The target is a bacterial nucleotide pyrophosphohydrolase, or possibly one domain of it. Its site is a largely helical surface rich in glutamate, with an aromatic patch at one end.

Target sequence: MTPIAEKFLALLEITNRLRAPDGCPWDQKQTPQSFKHYLLEETQEVLEAIDADNPAHICEELGDLLFQIIFLSNLYQEKNLFTLAEVIDSITTKMIRRHPHVFGEATVASEQELRQQWQRIKNQENAEKLQAKEGRSTTLASENLTL

Starting minibinder, 65 residues: SERAERFREILRRFLKSLRRFLRNFRERVREAGLKNIEDFRDISMHFGDKFAKKLRYFREEVAAL

Structure prediction before any mutation:
Amino acid sequence: MTPIAEKFLALLEITNRLRAPDGCPWDQKQTPQSFKHYLLEETQEVLEAIDADNPAHICEELGDLLFQIIFLSNLYQEKNLFTLAEVIDSITTKMIRRHPHVFGEATVASEQELRQQWQRIKNQENAEKLQAKEGRSTTLASENLTL
Amino acid sequence: SERAERFREILRRFLKSLRRFLRNFRERVREAGLKNIEDFRDISMHFGDKFAKKLRYFREEVAAL
């Protein structure tokens, strides 16, 4: 296991411990609604550290933001809605799909061609989402009868 | 001077950041409705921790001048 992977797992374990029965009362009482405010503040602190162009502060704020993303993911996992693995898989899959010129056999010769490729991919994604939604809806009996 | 000018820039960013931070704090307090002392204490402790970090960043930037 790489050093990065070991450090990431340690962060996940620490974050899980905060809400464990013997963890921190403050962390145990947080909800997605209460945590919205902390996420907003932390996002703005990242932006401010970037504006200051201070590498040490940027590094610290990126860690704080990463922790908050993991924490929120854990709250939804406790509700049995999704897991951090699903969060990561979702973004990984999306980025690969949207970059066939990097991960596939597509080529692009210009920035204009790249934008057209992205638009085609996004259009296909939207069409597939609409088709799935309509597939669940097309069984309506009224569509088979004209009155 | 160049150093004085850099100090004024650091101070301006700190004051701007502090104003935004206090606005966010006020909005959290208003949205929470302050239903009991425990909620206000928890919000205030978190605010205090974040304020201490802002002061530390300010001191570190000034020390680097």
């Amino acid at each position: 296991m790489t050093p990065i992977a070991e450090k990431f797992l340690a962060l996940l374990e620490i974050t899980n411990r905060l809400r464990a029965p013997d963890g921190c009362p403050w962390d145990q009482k947080q909800t997605p609604q209460s945590f919205k405010h902390y996420l907003l503040e932390e996002t703005q602190e990242v932006l401010e550290a970037i504006d200051a162009d201070n590498p040490a502060h940027i590094c610290e704020e990126l860690g704080d933001l990463l922790f908050q993303i993991i924490f929120l993911s854990n709250l939804y996992q406790e509700k049995n809605l999704f897991t951090l693995a699903e969060v990561i898989d979702s973004i990984t899959t999306k980025m690969i799909r949207r970059h066939p010129h990097v991960f596939g056999e597509a080529t692009v010769a210009s920035e204009q061609e790249l934008r057209q490729q992205w638009q085609r991919i996004k259009n296909q994604e939207n069409a597939e989402k609409l088709q799935a939604k309509e597939g669940r809806s097309t069984t309506l009996a009224s569509e088979n009868l004209t009155l | 001077s160049e150093r004085a000018e850099r100090f004024r820039e650091i101070l301006r960013r700190f004051l701007k950041s502090l104003r935004r931070f206090l606005r966010n704090f006020r909005e959290r307090v208003r949205e929470a409705g302050l239903k009991n002392i425990e909620d206000f204490r928890d919000i205030s402790m978190h605010f205090g921790d974040k304020f201490a970090k802002k002061l530390r960043y300010f001191r570190e930037e000034v020390a680097a001048l």

The binder meets this site with two helices. The first lies along target His37, Glu41, Gln44 and Glu48, while the second reaches from target Trp26 and Tyr38 across acidic residues to His57. Every gain, loss or lack of change described here, like every structure, is computed rather than measured. Each round alters the best design so far, initially the starting design.

## Round 1: S17G and E60F

Binder Ser17 hydrogen-bonds to target Glu48, and binder Glu60 to target His57. As a result of S17G and E60F, predicted affinity decreases sharply. No reliable complex emerges. Both side-chain hydrogen bonds become impossible, and glycine may also loosen the helix.

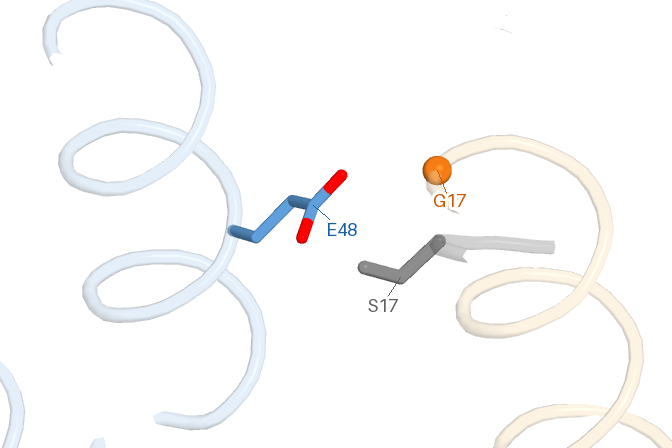
S17G beside target Glu48, with the old side chain gray, the new residue orange and the target blue. These views use one predicted model apiece and draw its polar contacts as dashes; the text follows the consensus of the predictions, so the two can differ.

## Round 2: F21T and Y57R

Binder Phe21 rests against target Glu41, while binder Tyr57 lies against target His57, Glu60 and Glu61, hydrogen-bonding to the glutamates. Under F21T and Y57R, modelled affinity goes down steeply. The binder cannot be placed with confidence, so the cause is uncertain, but arginine's charge may be a poor replacement for the ring.

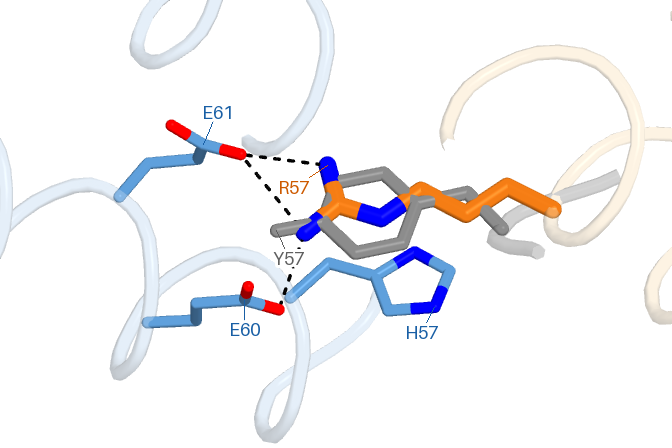
Y57R with target His57, Glu60 and Glu61.

## Round 3: R56K and Y57E

R56K replaces an arginine paired with target Glu60, and Y57E the neighbouring tyrosine. The change seems to hurt predicted binding badly. No dependable pose results, plausibly because the new carboxylate is repelled by target Glu60 and Glu61.

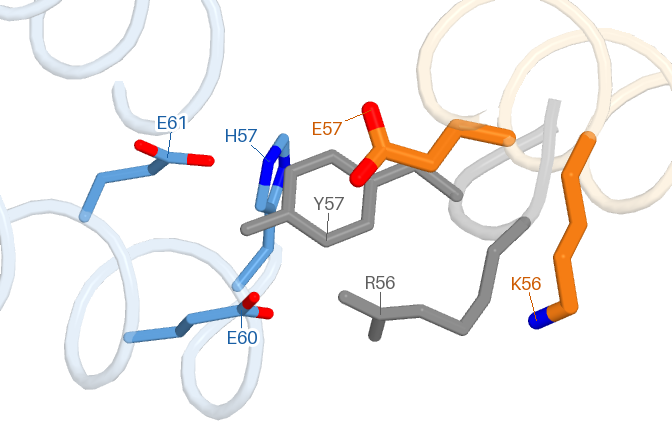
Y57E and R56K with target His57, Glu60 and Glu61.

## Round 4: S17N, R56I and Y57I

S17N alters the serine bonded to target Glu48, while R56I and Y57I replace residues holding target Glu60. On my reading, the combination is a large loss for predicted binding. The binder's position is unresolved. Isoleucine offers neither charge nor a hydroxyl, which probably suits this acidic patch poorly.

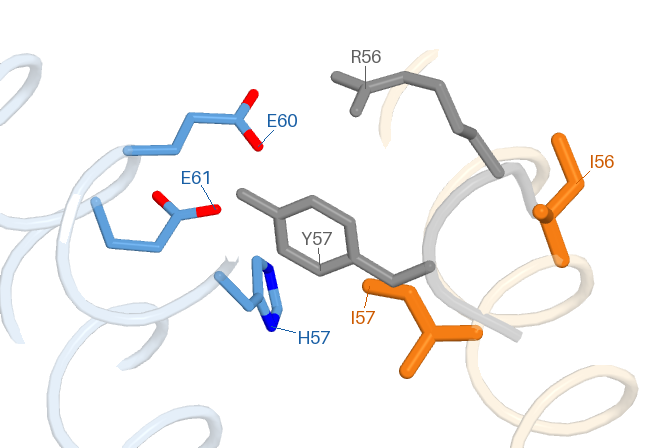
Y57I and R56I with target His57, Glu60 and Glu61.

## Round 5: D42T, K53V and E61W

Binder Asp42 meets target Trp26 and Lys29, and binder Glu61 touches target His57. Binder Lys53 forms salt bridges with target Glu42, Glu45, Glu61 and Asp64. Computed binding with D42T, K53V and E61W worsens greatly, leaving no trustworthy structure. Removing a positive charge from the acidic cluster is one likely cause.

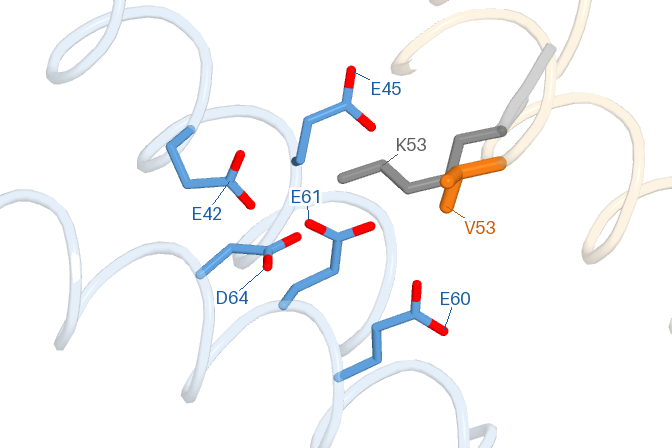
K53V with target Glu42, Glu45, Glu60, Glu61 and Asp64.

## Round 6: S17T and Y57M

Binder Ser17 offers its hydroxyl to target Glu48, and binder Tyr57 bonds to target Glu60 and Glu61. As a result of S17T and Y57M, predicted affinity decreases. The threonine still touches target Glu48, and the methionine target His57 and Glu60, but their hydrogen bonds are gone, as is that from binder Asn24 to target Glu41. Packing alone apparently does not compensate.

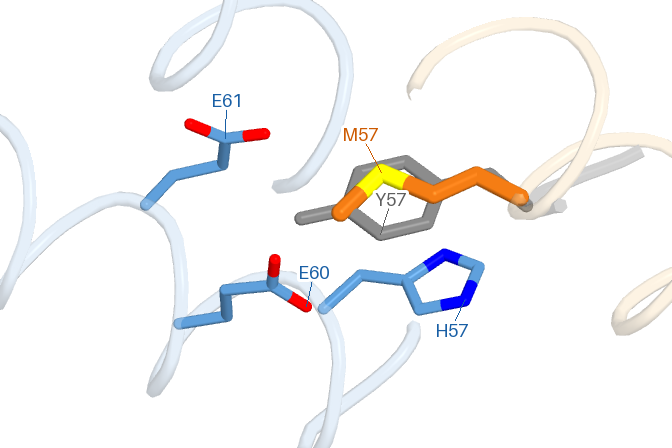
Y57M with target His57, Glu60 and Glu61.

## Round 7: S1G, F21T and R28Y

Binder Ser1 has no lasting target contact, whereas Phe21 leans on target Glu41 and binder Arg28 on target His37. Under S1G, F21T and R28Y, modelled affinity goes up, and all three are carried forward.

Binder Tyr28 spreads across target Ser34, His37 and Tyr38. Binder Thr21 adds a hydrogen bond to target Glu41, which binder Phe47 now also touches. Broader aromatic packing and a polar partner for the carboxylate could both contribute, although neither is isolated. The presence of F21T here points to Y57R as the likelier problem in round 2.

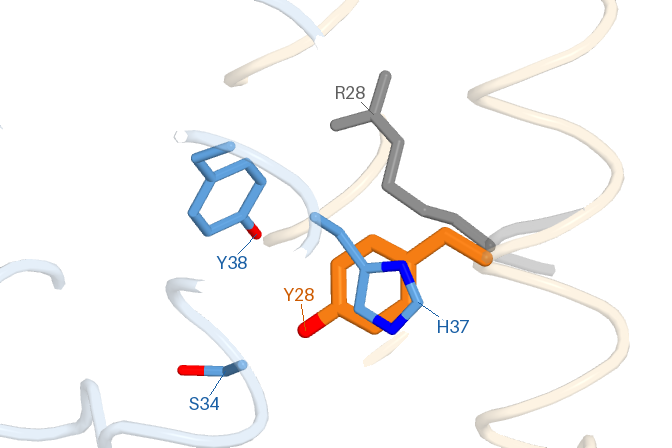
R28Y with target Ser34, His37 and Tyr38.

## Round 8: F47Y and L55F

Binder Phe47 sits against target Tyr38 and Glu41, while binder Leu55 has no regular partner on the target. The F47Y and L55F change seems to help predicted binding, and both substitutions are kept. Tyr47 touches the same residues as before and Phe55 gains none, so the contacts do not explain the improvement.

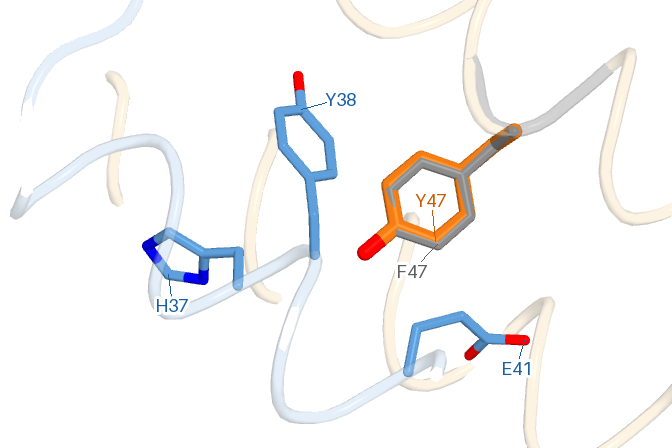
F47Y with target His37, Tyr38 and Glu41.

## Round 9: N24H and E61L

Binder Asn24 hydrogen-bonds to target Glu41 and Gln44, and binder Glu61 rests on target His57. I read N24H with E61L as a heavy loss for computed binding. His24 keeps the Glu41 bond and reaches target Leu40, while the leucine adds target Ala52 and Asn54. However, target Gln44 loses its hydrogen bonds to binder positions 20 and 24, which may outweigh the added packing.

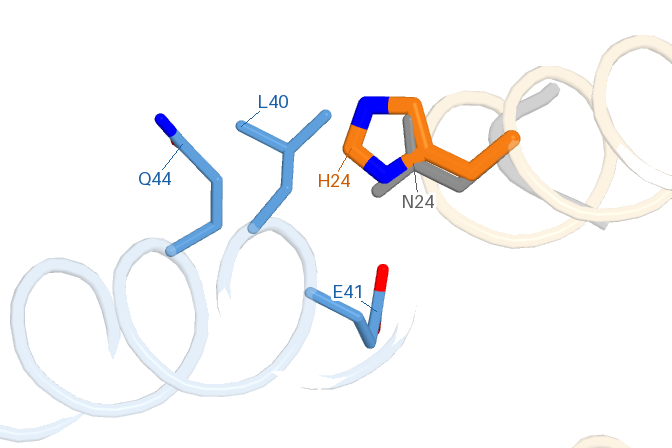
N24H with target Leu40, Glu41 and Gln44.

## Round 10: R20K and Y57F

Binder Arg20 pairs with target Glu41 and Glu48 and hydrogen-bonds to Gln44; binder Tyr57 bonds to target Glu60 and Glu61. Predicted binding with R20K and Y57F worsens markedly. Lys20 only grazes Gln44 and Glu48, and Phe57 retains the packing without the hydrogen bonds. Though conservative, each substitution removes a group that probably matters: the branched guanidinium or the phenolic hydroxyl.

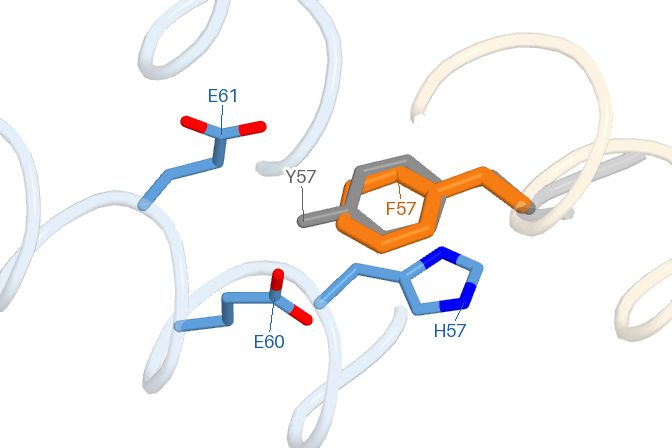
Y57F with target His57, Glu60 and Glu61.

## Round 11: E38D and E60L

Binder Glu38 forms a salt bridge with target Lys29, and binder Glu60 a hydrogen bond with target His57. As a result of E38D and E60L, expected affinity decreases sharply. Neither replacement holds a contact, and the grip on target Trp26 loosens. Aspartate is presumably too short, and the leucine side chain cannot hydrogen-bond.

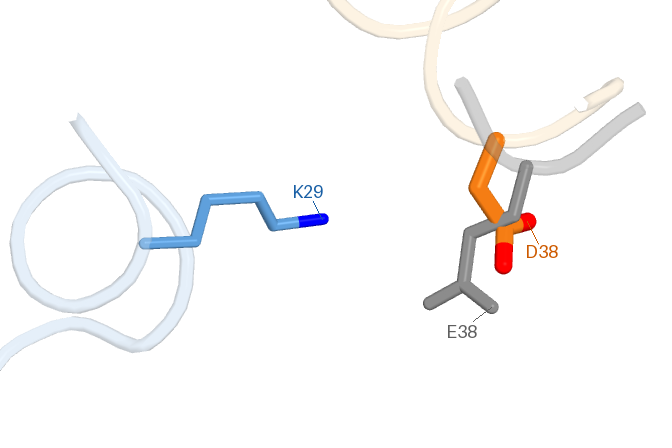
E38D with target Lys29.

## Round 12: H46L and Y57I

Binder His46 lies against target Trp26 and Tyr38, and binder Tyr57 against target His57, Glu60 and Glu61. Under H46L and Y57I, computed affinity goes down steeply. No credible pose remains, perhaps because rings are lost at both ends of the interface together.

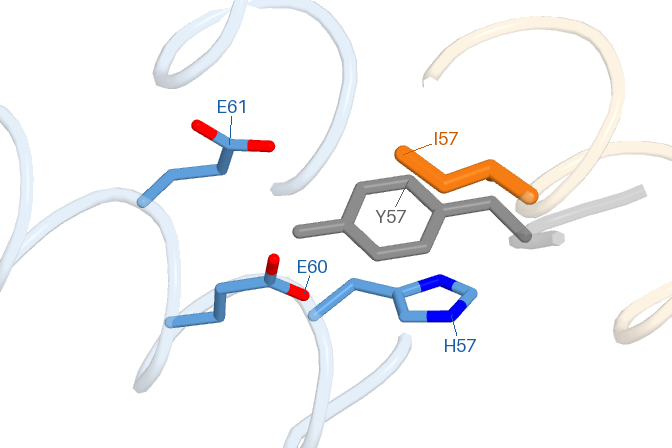
Y57I with target His57, Glu60 and Glu61.

## Round 13: D42G and E61K

Binder Asp42 engages target Trp26, partly through a backbone hydrogen bond, and pairs with target Lys29; binder Glu61 touches target His57. The D42G and E61K change seems to hurt modelled binding severely. The new lysine keeps the His57 contact, but Gly42 merely brushes Trp26, and Lys29 switches from binder Glu38 and Asp42 to Asp39. This suggests that the glycine is the costlier substitution.

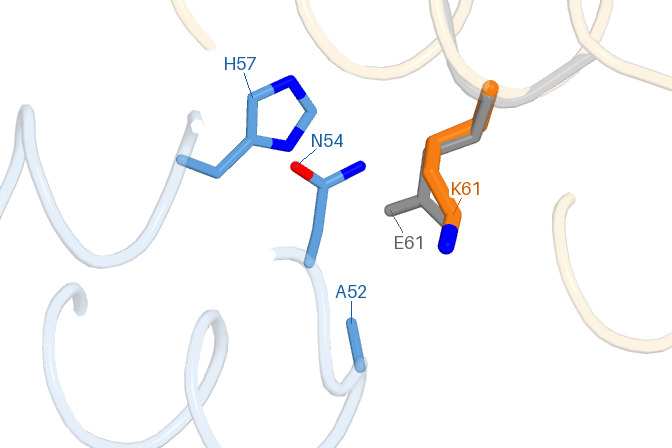
E61K with target Ala52, Asn54 and His57.

## Round 14: L34F and D49A

Neither Leu34, in the binder's loop, nor Asp49, in its second helix, consistently touches the target. As I see it, L34F with D49A is a gain for predicted binding, and both enter the best design so far. No new contact accounts for this. Alanine's preference for helices, or better packing around the loop, might steady the binder's fold.

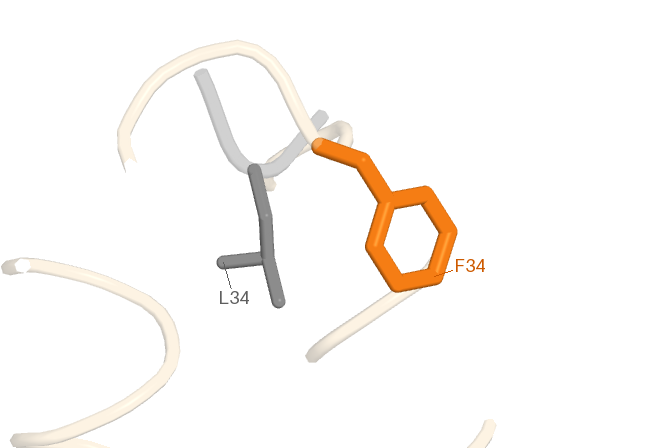
L34F, with no target residue near enough to draw.

## Round 15: K53R and E61D

Binder Lys53 bridges target Glu42, Glu45, Glu61 and Asp64, while binder Glu61 leans on target His57. Modelled binding with K53R and E61D worsens. Arg53 trades target Glu45 for Glu60, and the aspartate bonds to target Asn54 instead of touching His57. Binder Lys50 also releases Glu45, and binder Tyr28 and Tyr47 lose some packing, suggesting that geometry matters even when charge is preserved.

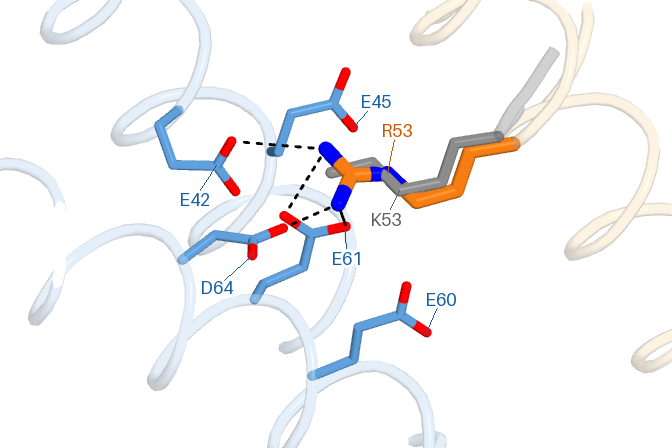
K53R with target Glu42, Glu45, Glu60, Glu61 and Asp64.

## Round 16: I43M, K53I and E61M

In the binder, Ile43 skims target Tyr38, Lys53 occupies the acidic cluster, and Glu61 contacts target His57. As a result of I43M, K53I and E61M, predicted affinity decreases greatly. Met43 has no stable contact and Met61 adds target Asn54, while Ile53 scarcely reaches target Glu61. The lost lysine salt bridges are the likeliest explanation, consistent with round 5.

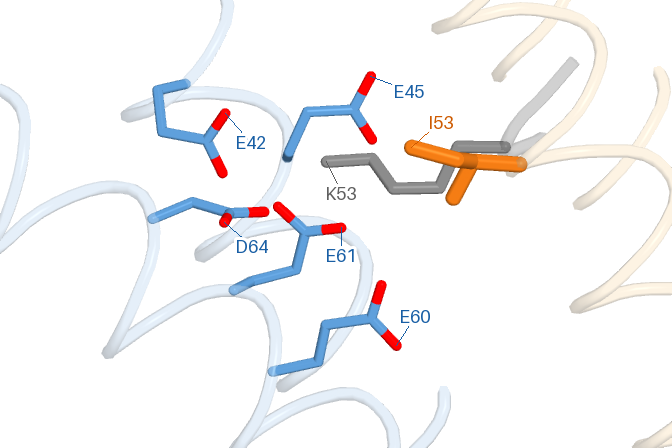
K53I with target Glu42, Glu45, Glu60, Glu61 and Asp64.

## Round 17: R6K and K35G

Binder Arg6, in the first helix, and Lys35, in the loop, make no sustained target contact. Under R6K and K35G, computed affinity holds roughly steady, and neither is retained. The replacements also stay clear of the target, which probably explains the tolerance.

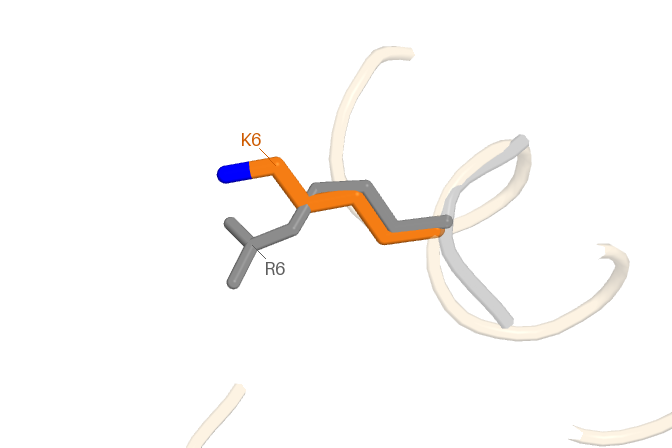
R6K, with no target residue near enough to draw.

## Round 18: R13K and Y28K

Binder Arg13 touches target Ala52, and binder Tyr28 covers target Ser34, His37 and Tyr38. The R13K and Y28K change seems to hurt predicted binding greatly. Lys13 bonds to the backbone of target Asp51, but Lys28 hardly meets the patch the ring covered. Despite some new contacts elsewhere, binder Arg20 and Thr21 lose their polar links to target Glu41, so the first helix may be less well seated.

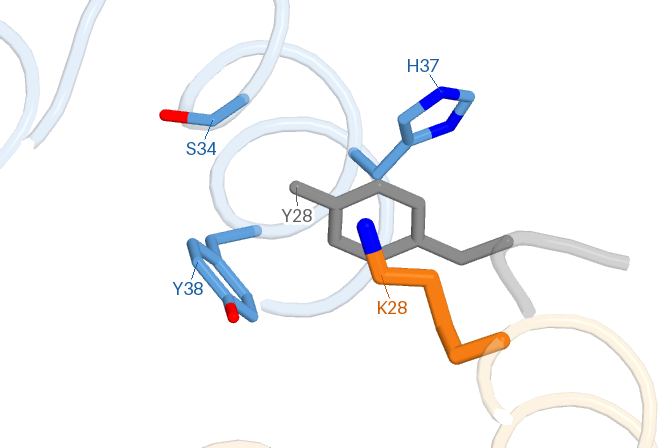
Y28K with target Ser34, His37 and Tyr38.

## The resulting design

The best design overall comes from round 14 and carries S1G, F21T, R28Y, L34F, F47Y, D49A and L55F. It is predicted to bind far better than the starting design, with a confidently modelled interface.

Final sequence: GERAERFREILRRFLKSLRRTLRNFREYVREAGFKNIEDFRDISMHYGAKFAKKFRYFREEVAAL

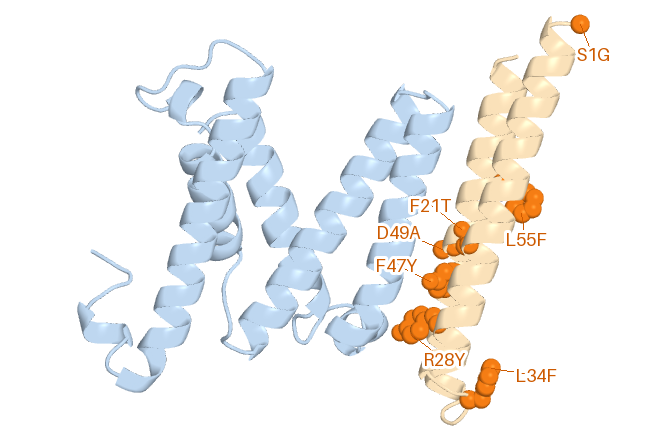
The final complex, with the target pale blue, the binder pale orange and side chains that differ from the start as orange spheres.

The predictions favor a binder that meets the target's acidic centre with well-placed positive charges, namely Arg20, Lys50, Lys53, Lys54 and Arg56, supported by the small hydrogen-bonding residues Ser17, Thr21 and Asn24. They favor rings on either side: binder Tyr28, His46 and Tyr47 around target Tyr38, and binder Tyr57, with its hydroxyl, against target His57, Glu60 and Glu61. Acidic side chains suit the edges, where binder Glu38 and Asp42 meet target Lys29, and binder Glu60 and Glu61 meet target His57.

Because substitutions always come in groups, each positional preference remains an inference. Still, every design that replaces binder Lys53, Tyr57 or Glu61 is predicted to bind worse. The predictions therefore favor keeping these residues, avoiding glycine at helical contact positions and hydrophobic replacements for polar contacts, and treating even charge-preserving substitutions at the interface with caution.